A phenylalanine set in a strand, with acidic residues close by, is the most distinctive feature of this site on an MmcB-related DNA repair protein from Rhodobacterales. Facing it is a helical minibinder of 76 residues. All structures and binding effects described here are computed, not measured, and may be mistaken.

The target sequence, possibly one domain of the protein, is: MNTPGQRLARGTCRHLHTHGFVCLEEVIPTPGLRVDVMALGPKGKIWVVECKSSRADFMADGKWQNYLPWCDRFFWAVDTQFPTDLLPPDTGLIFADDYDAEIIRMGPDQKLPPPRRKSITHIFARAAALRLQALRDPNHLSLRI

The starting binder is: MIEELIEKFLEEHPELKDYSPFVIAVLKLLVKSAKRTGDKEEALREALKFLKSEKVKNPDKALKFFEKAIEIAAKQ

The phenylalanine is the target's Phe95. The binder's third helix lies across it and neighbouring strand residues, including Asp100, Glu102 and Ile104, while the fourth helix meets the target's loop at Gln81. Each round alters the parent, the best design so far, and is judged against it.

The first round makes the change K49R, at a binder lysine that rests against the target's Gln81. The variant is predicted to bind far more weakly. Arginine keeps both the positive charge and the contact with Gln81, so the contacts do not explain the loss.

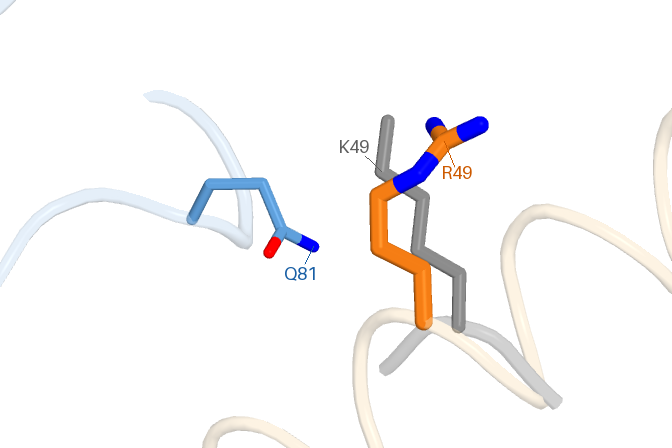
K49R beside the target's Gln81, with the old side chain in gray, the new one in orange and target residues in blue. Throughout, dashed lines are the polar contacts of just the one model drawn; the discussion ignores those that don't recur across predictions.

Round two tries K32H. The binder's Lys32 forms salt bridges with the target's Asp100 and Glu102 and hydrogen bonds to the backbone of Ala101. The change is expected to reduce affinity sharply, and no reliable binding arrangement emerges. Histidine is shorter and mostly uncharged, so it probably cannot stand in for an ammonium group held between carboxylates.

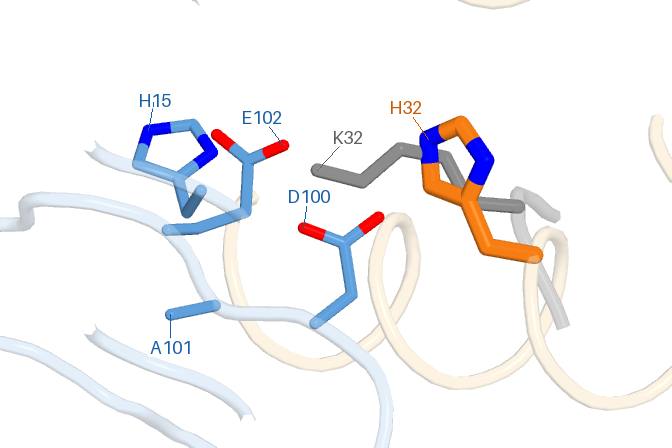
K32H laid onto the parent's pose, with the target's His15, Asp100, Ala101 and Glu102.

Round three combines S33A, K49R and E54N. Of the original side chains, only Lys49 holds a steady contact, with the target's Gln81. The combination comes out far behind in the prediction, with its placement uncertain. K49R is costly alone in this parent and may account for the result, which says little about the other changes.

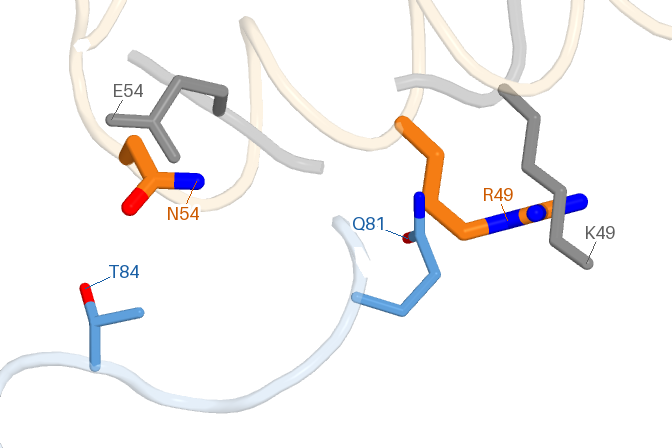
K49R and E54N with the target's Gln81 and Thr84.

In round four, L29F replaces a binder leucine that lies against the target's Phe95, Asp100 and Ala101. The modelled interaction gets much weaker, and the complex is no longer well defined. Phenylalanine is still hydrophobic, which suggests a problem of shape: a rigid ring may not fit where the branched leucine does.

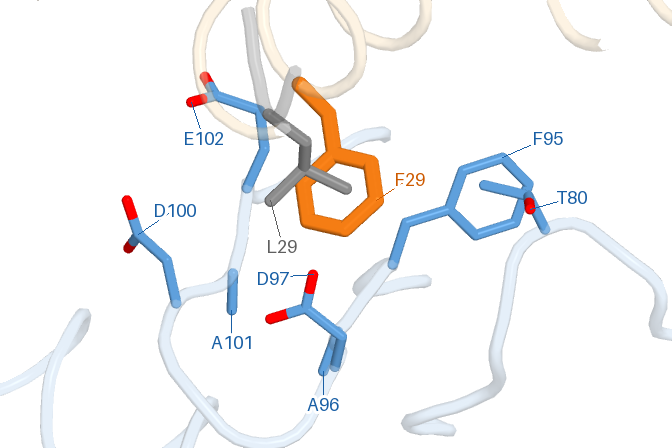
L29F with the target's Thr80, Phe95, Ala96, Asp97, Asp100, Ala101 and Glu102.

Round five brings together K32W, R36A and F50W. Lys32 pairs with the target's Asp100 and Glu102, Arg36 leans on Tyr99, and Phe50 only grazes Thr80 and Gln81. The set is predicted to be strongly deleterious and yields no dependable pose. Removing two positive charges beside an acidic surface is a plausible cause, though the bulkier ring at position 50 could contribute.

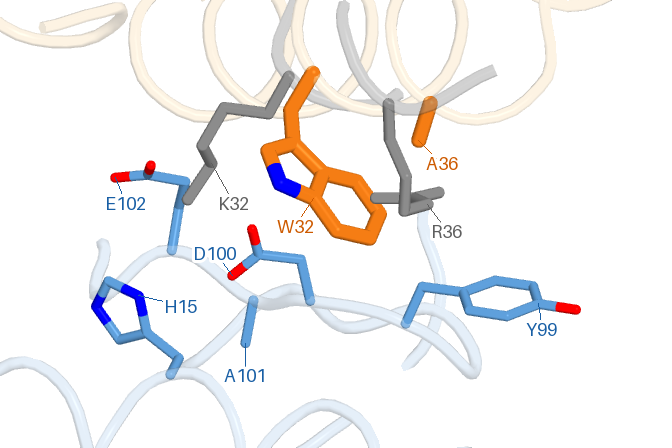
K32W and R36A superimposed on the parent's pose, with the target's His15, Tyr99, Asp100, Ala101 and Glu102.

Round six tests K49R, E54N and L63Y. Lys49 touches the target's Gln81, while Glu54 and Leu63, the latter in the binder's fifth helix, have no lasting target contact. Predicted binding is much weaker, and the docking is uncertain. K49R again clouds any reading of its companions.

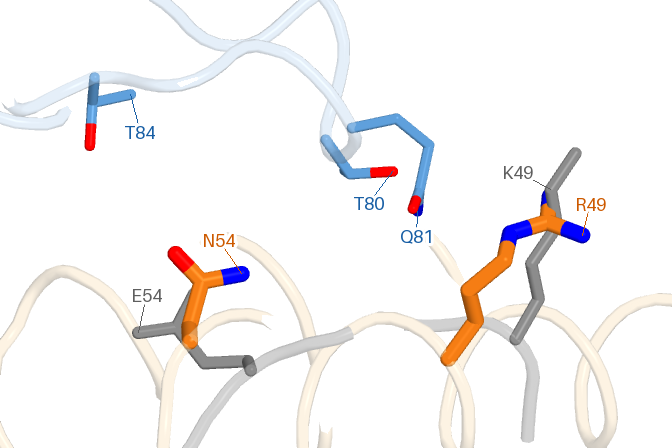
K49R and E54N near the target's Thr80, Gln81 and Thr84.

Round seven shrinks or polarises the third helix with A25S, V26A and L29A. Ala25 contacts the target's Ile104, Val26 meets Thr80 and Phe95, and Leu29 covers Phe95, Asp100 and Ala101. Together the changes are expected to reduce affinity greatly, and the binder finds no settled position. They may strip too much nonpolar surface from the centre of the interface, but their shares cannot be separated.

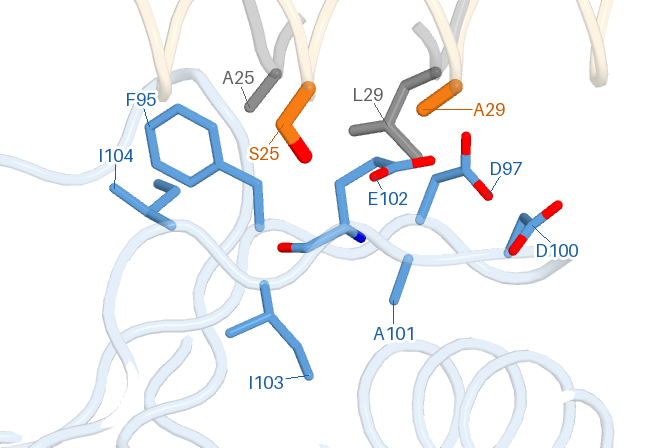
L29A and A25S laid onto the parent's pose, with the target's Phe95, Asp97, Asp100, Ala101, Glu102, Ile103 and Ile104.

Round eight introduces L29H, R36L and F50T, replacing the leucine over the target's Phe95, the arginine against Tyr99 and the phenylalanine at the edge of Thr80 and Gln81. This variant falls far behind in the prediction and lacks a trustworthy pose. A polar ring at the centre, a lost charge and a smaller side chain on the fourth helix could each be responsible.

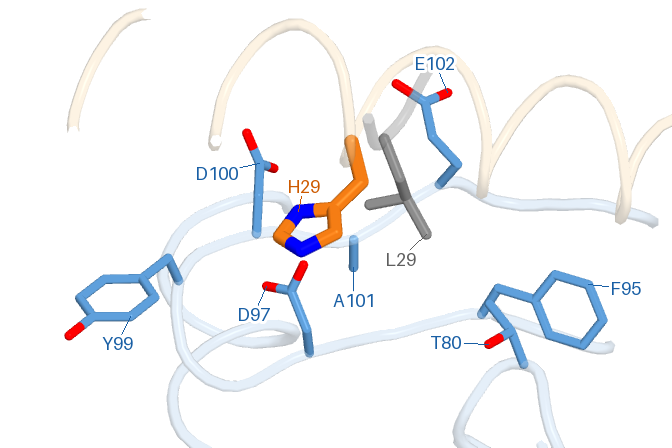
L29H overlaid on the parent's pose, with the target's Thr80, Phe95, Asp97, Tyr99, Asp100, Ala101 and Glu102.

Round nine makes F50H alone, where the binder's phenylalanine only brushes the target's Thr80 and Gln81. The change is predicted to be highly deleterious, leaving the binding mode unresolved. So light a contact hardly explains this; the phenyl ring may also help hold the binder's helices in register.

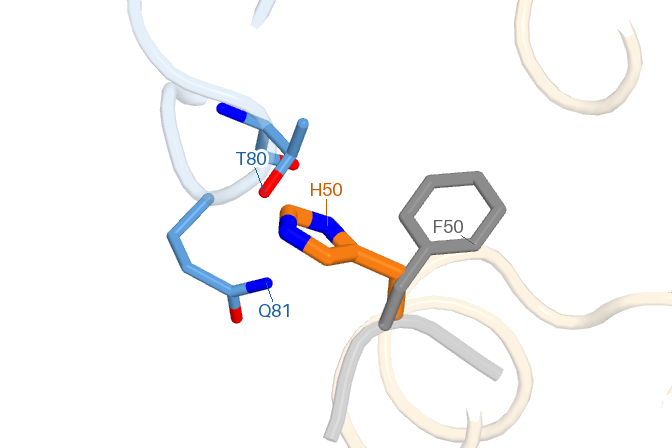
F50H placed on the parent's pose, with the target's Thr80 and Gln81.

In round ten, S53E replaces a binder serine that hydrogen bonds to the target's Gln81. The modelled interaction weakens greatly, and no convincing complex forms. Glutamate is longer, cannot donate a hydrogen bond when ionised and brings negative charge toward an acidic site, any of which might make it a poor substitute.

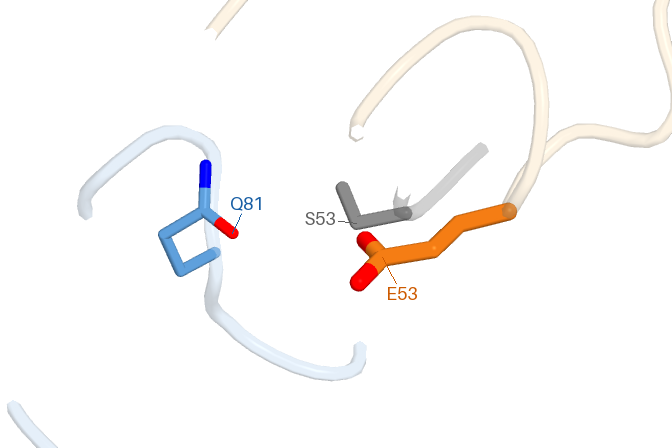
S53E beside the target's Gln81.

Round eleven combines F22Y, K32M and K49G. Phe22 sits against the target's Thr84, Leu93, Phe95 and Ile104, Lys32 bridges Asp100 and Glu102, and Lys49 meets Gln81. The variant is predicted to bind much more weakly, with no reliable orientation. Loss of the charge at position 32 would fit the earlier rounds, although the added hydroxyl and the helix-loosening glycine are also candidates.

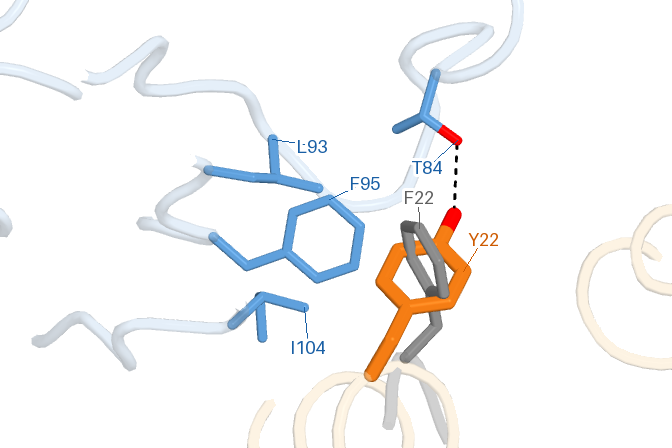
F22Y with the target's Thr84, Leu93, Phe95 and Ile104.

Round twelve combines V26A, S33A and E54N. Val26 contacts the target's Thr80 and Phe95, whereas Ser33 and Glu54 have no steady partner. The set is expected to enhance affinity and becomes the parent. Ala26 keeps the contact with Phe95, Ala33 grazes Asp97, and Asn54 lightly touches Thr80 and Thr84. Elsewhere on the binder, Arg36 gains a salt bridge with the target's Asp97, Glu46 hydrogen bonds to Gln81, and Phe50 now reaches Phe95. A smaller residue at 26 may let the helices settle closer, and removing a negative charge may help. Each change has appeared before in an unfavourable combination, and none can be credited alone.

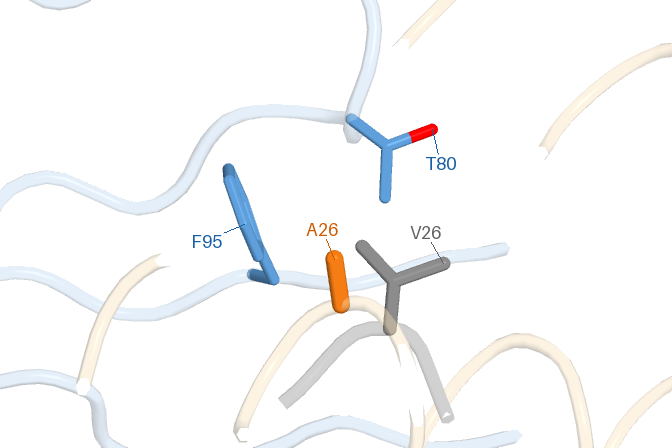
V26A with the target's Thr80 and Phe95.

Round thirteen makes the single change F22Q, at a ring that in this parent lies against the target's Thr84, Phe95 and Ile104. The variant comes out far ahead in the prediction and is carried forward. Gln22 keeps those contacts and adds a hydrogen bond to Thr84. The binder's Ser53 bonds to Gln81 and Asn54 to the backbone of Thr80, while the bond from Glu46 to Gln81 is lost. Glutamine seems to suit this mixed surface, offering methylene groups to the nonpolar residues and an amide to the threonine hydroxyl.

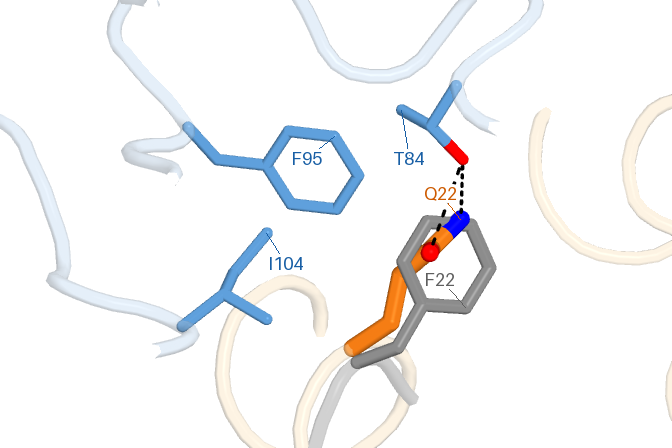
F22Q with the target's Thr84, Phe95 and Ile104.

Round fourteen tries A25K, A26F and F50M. Ala25 faces the target's Ile104, Ala26 faces Phe95, and Phe50 contacts Thr80 and Phe95. The modelled interaction becomes far weaker and its geometry uncertain. Large side chains in place of close-fitting alanines probably hold the helix off the target, though the lost ring at 50 may matter too.

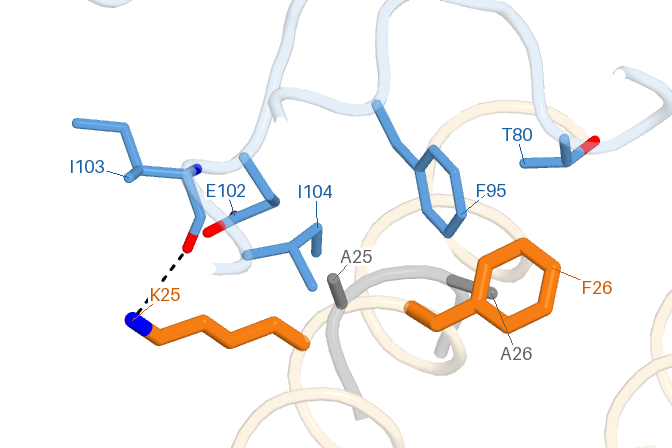
A25K and A26F with the target's Thr80, Phe95, Glu102, Ile103 and Ile104.

Round fifteen makes E3D, Q22M and L29K. Glu3, in the binder's first helix, has no steady target contact; Gln22 hydrogen bonds to the target's Thr84; and Leu29 now spans Phe95, Ala96, Asp97, Asp100 and Ala101. The changes are expected to reduce affinity severely, and no credible pose remains. Methionine cannot reproduce the amide's hydrogen bond, and lysine may be too buried at 29 to profit from the nearby acids.

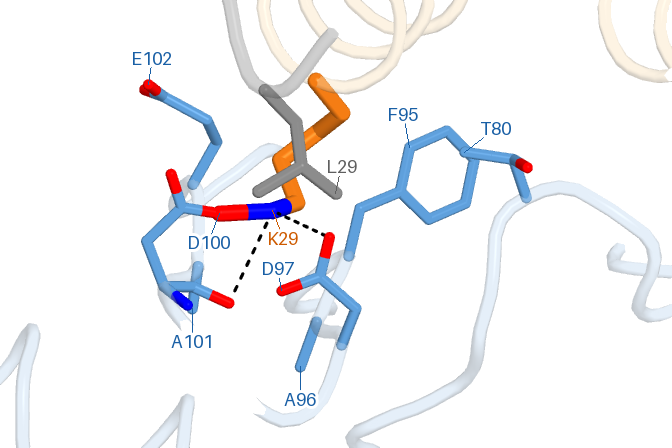
L29K with the target's Thr80, Phe95, Ala96, Asp97, Asp100, Ala101 and Glu102.

Round sixteen tests L29I, E46Y and F50Y. Leu29 covers the target's Phe95 and its neighbours, Glu46 skims Thr80 and Gln81, and Phe50 rests on Thr80 and Phe95. The variant is predicted to bind far more weakly. Ile29 keeps Asp97, Asp100 and Ala101 but loses Phe95 and Ala96; Tyr46 only grazes Gln81, and Tyr50 retains the old ring's contacts. The hydrogen bonds from the binder's Ser53 and Asn54 disappear, and its Glu3 comes near the like-charged Asp100 of the target. Isoleucine's different branching may spoil the central fit, but the tyrosines could share the blame.

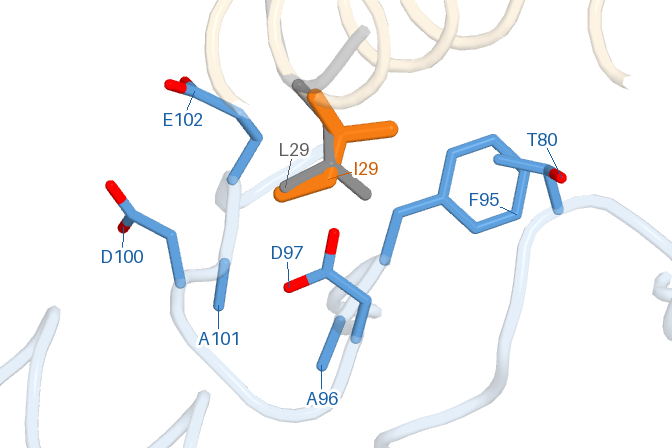
L29I with the target's Thr80, Phe95, Ala96, Asp97, Asp100, Ala101 and Glu102.

Round seventeen returns to K49R, with Lys49 still against the target's Gln81. This time the change is predicted to be neutral, and the parent stays. Arg49 makes only glancing contact with Gln81, and the hydrogen bonds from the binder's Ser53 and Asn54 are lost. The contacts do not explain the tolerance, though a better anchored interface may absorb a change that the starting design could not.

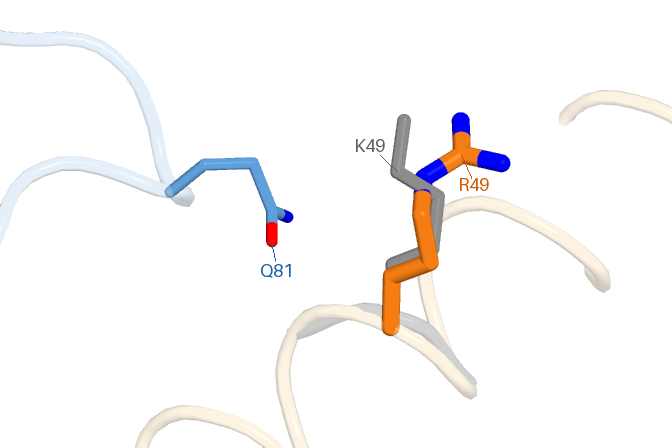
K49R next to the target's Gln81.

In round eighteen, A33M lengthens a binder side chain that just brushes the target's Asp97. Expected affinity is essentially unchanged, and the alanine is kept. Methionine touches Asp97 just as lightly, suggesting that this position lies at the rim, where extra nonpolar bulk has little to cover.

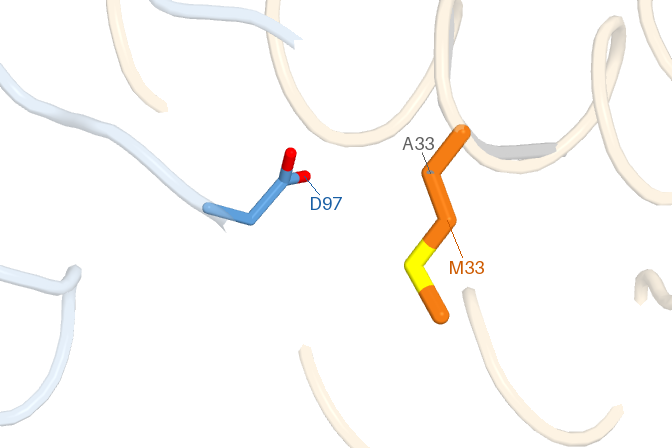
A33M beside the target's Asp97.

Round nineteen makes K28S, at a binder lysine lying along the target's Glu102. The variant comes out behind in the prediction. Ser28 keeps the contact and even adds a hydrogen bond to Glu102. That bond apparently does not repay the loss of a long, positive side chain near the acids, and serine also favours helices less.

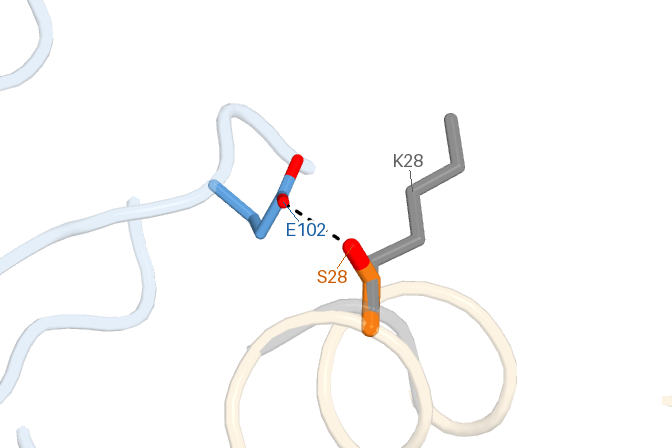
K28S beside the target's Glu102.

The best design overall comes from round thirteen and carries F22Q, V26A, S33A and E54N. It is predicted to bind far more tightly than the start, with a confidently modelled interface.

Its sequence is: MIEELIEKFLEEHPELKDYSPQVIAALKLLVKAAKRTGDKEEALREALKFLKSNKVKNPDKALKFFEKAIEIAAKQ

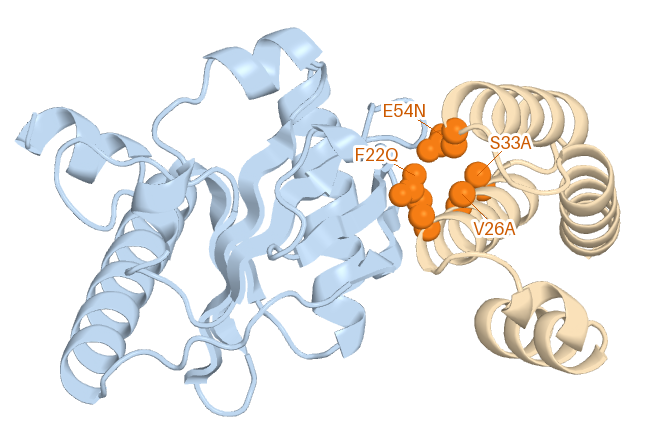
The final complex, with the target in pale blue, the binder in pale orange and side chains that differ from the start as orange spheres.

The predictions favour a close-fitting nonpolar centre over the target's Phe95 and Ile104: leucine at binder position 29, alanines at 25 and 26, and phenylalanine at 50. Every variant replacing Leu29 or Phe50 falls far behind, although only L29F and F50H are tested alone, and the evidence for the alanines comes from combinations.

Toward the acids, the predictions favour long, positive side chains: Lys32 between the target's Asp100 and Glu102, Lys28 alongside Glu102, and Arg36 at Asp97 and Tyr99. On the other flank they favour neutral hydrogen-bonding groups, above all Gln22 for the target's Thr84, together with Ser53 for Gln81 and Asn54 for the backbone of Thr80. Position 33 accepts alanine or methionine, while lysine is the safer choice at 49. The changes to avoid, by these predictions, are added bulk or charge in the centre, loss of the lysines facing the acids, and glutamate at position 53.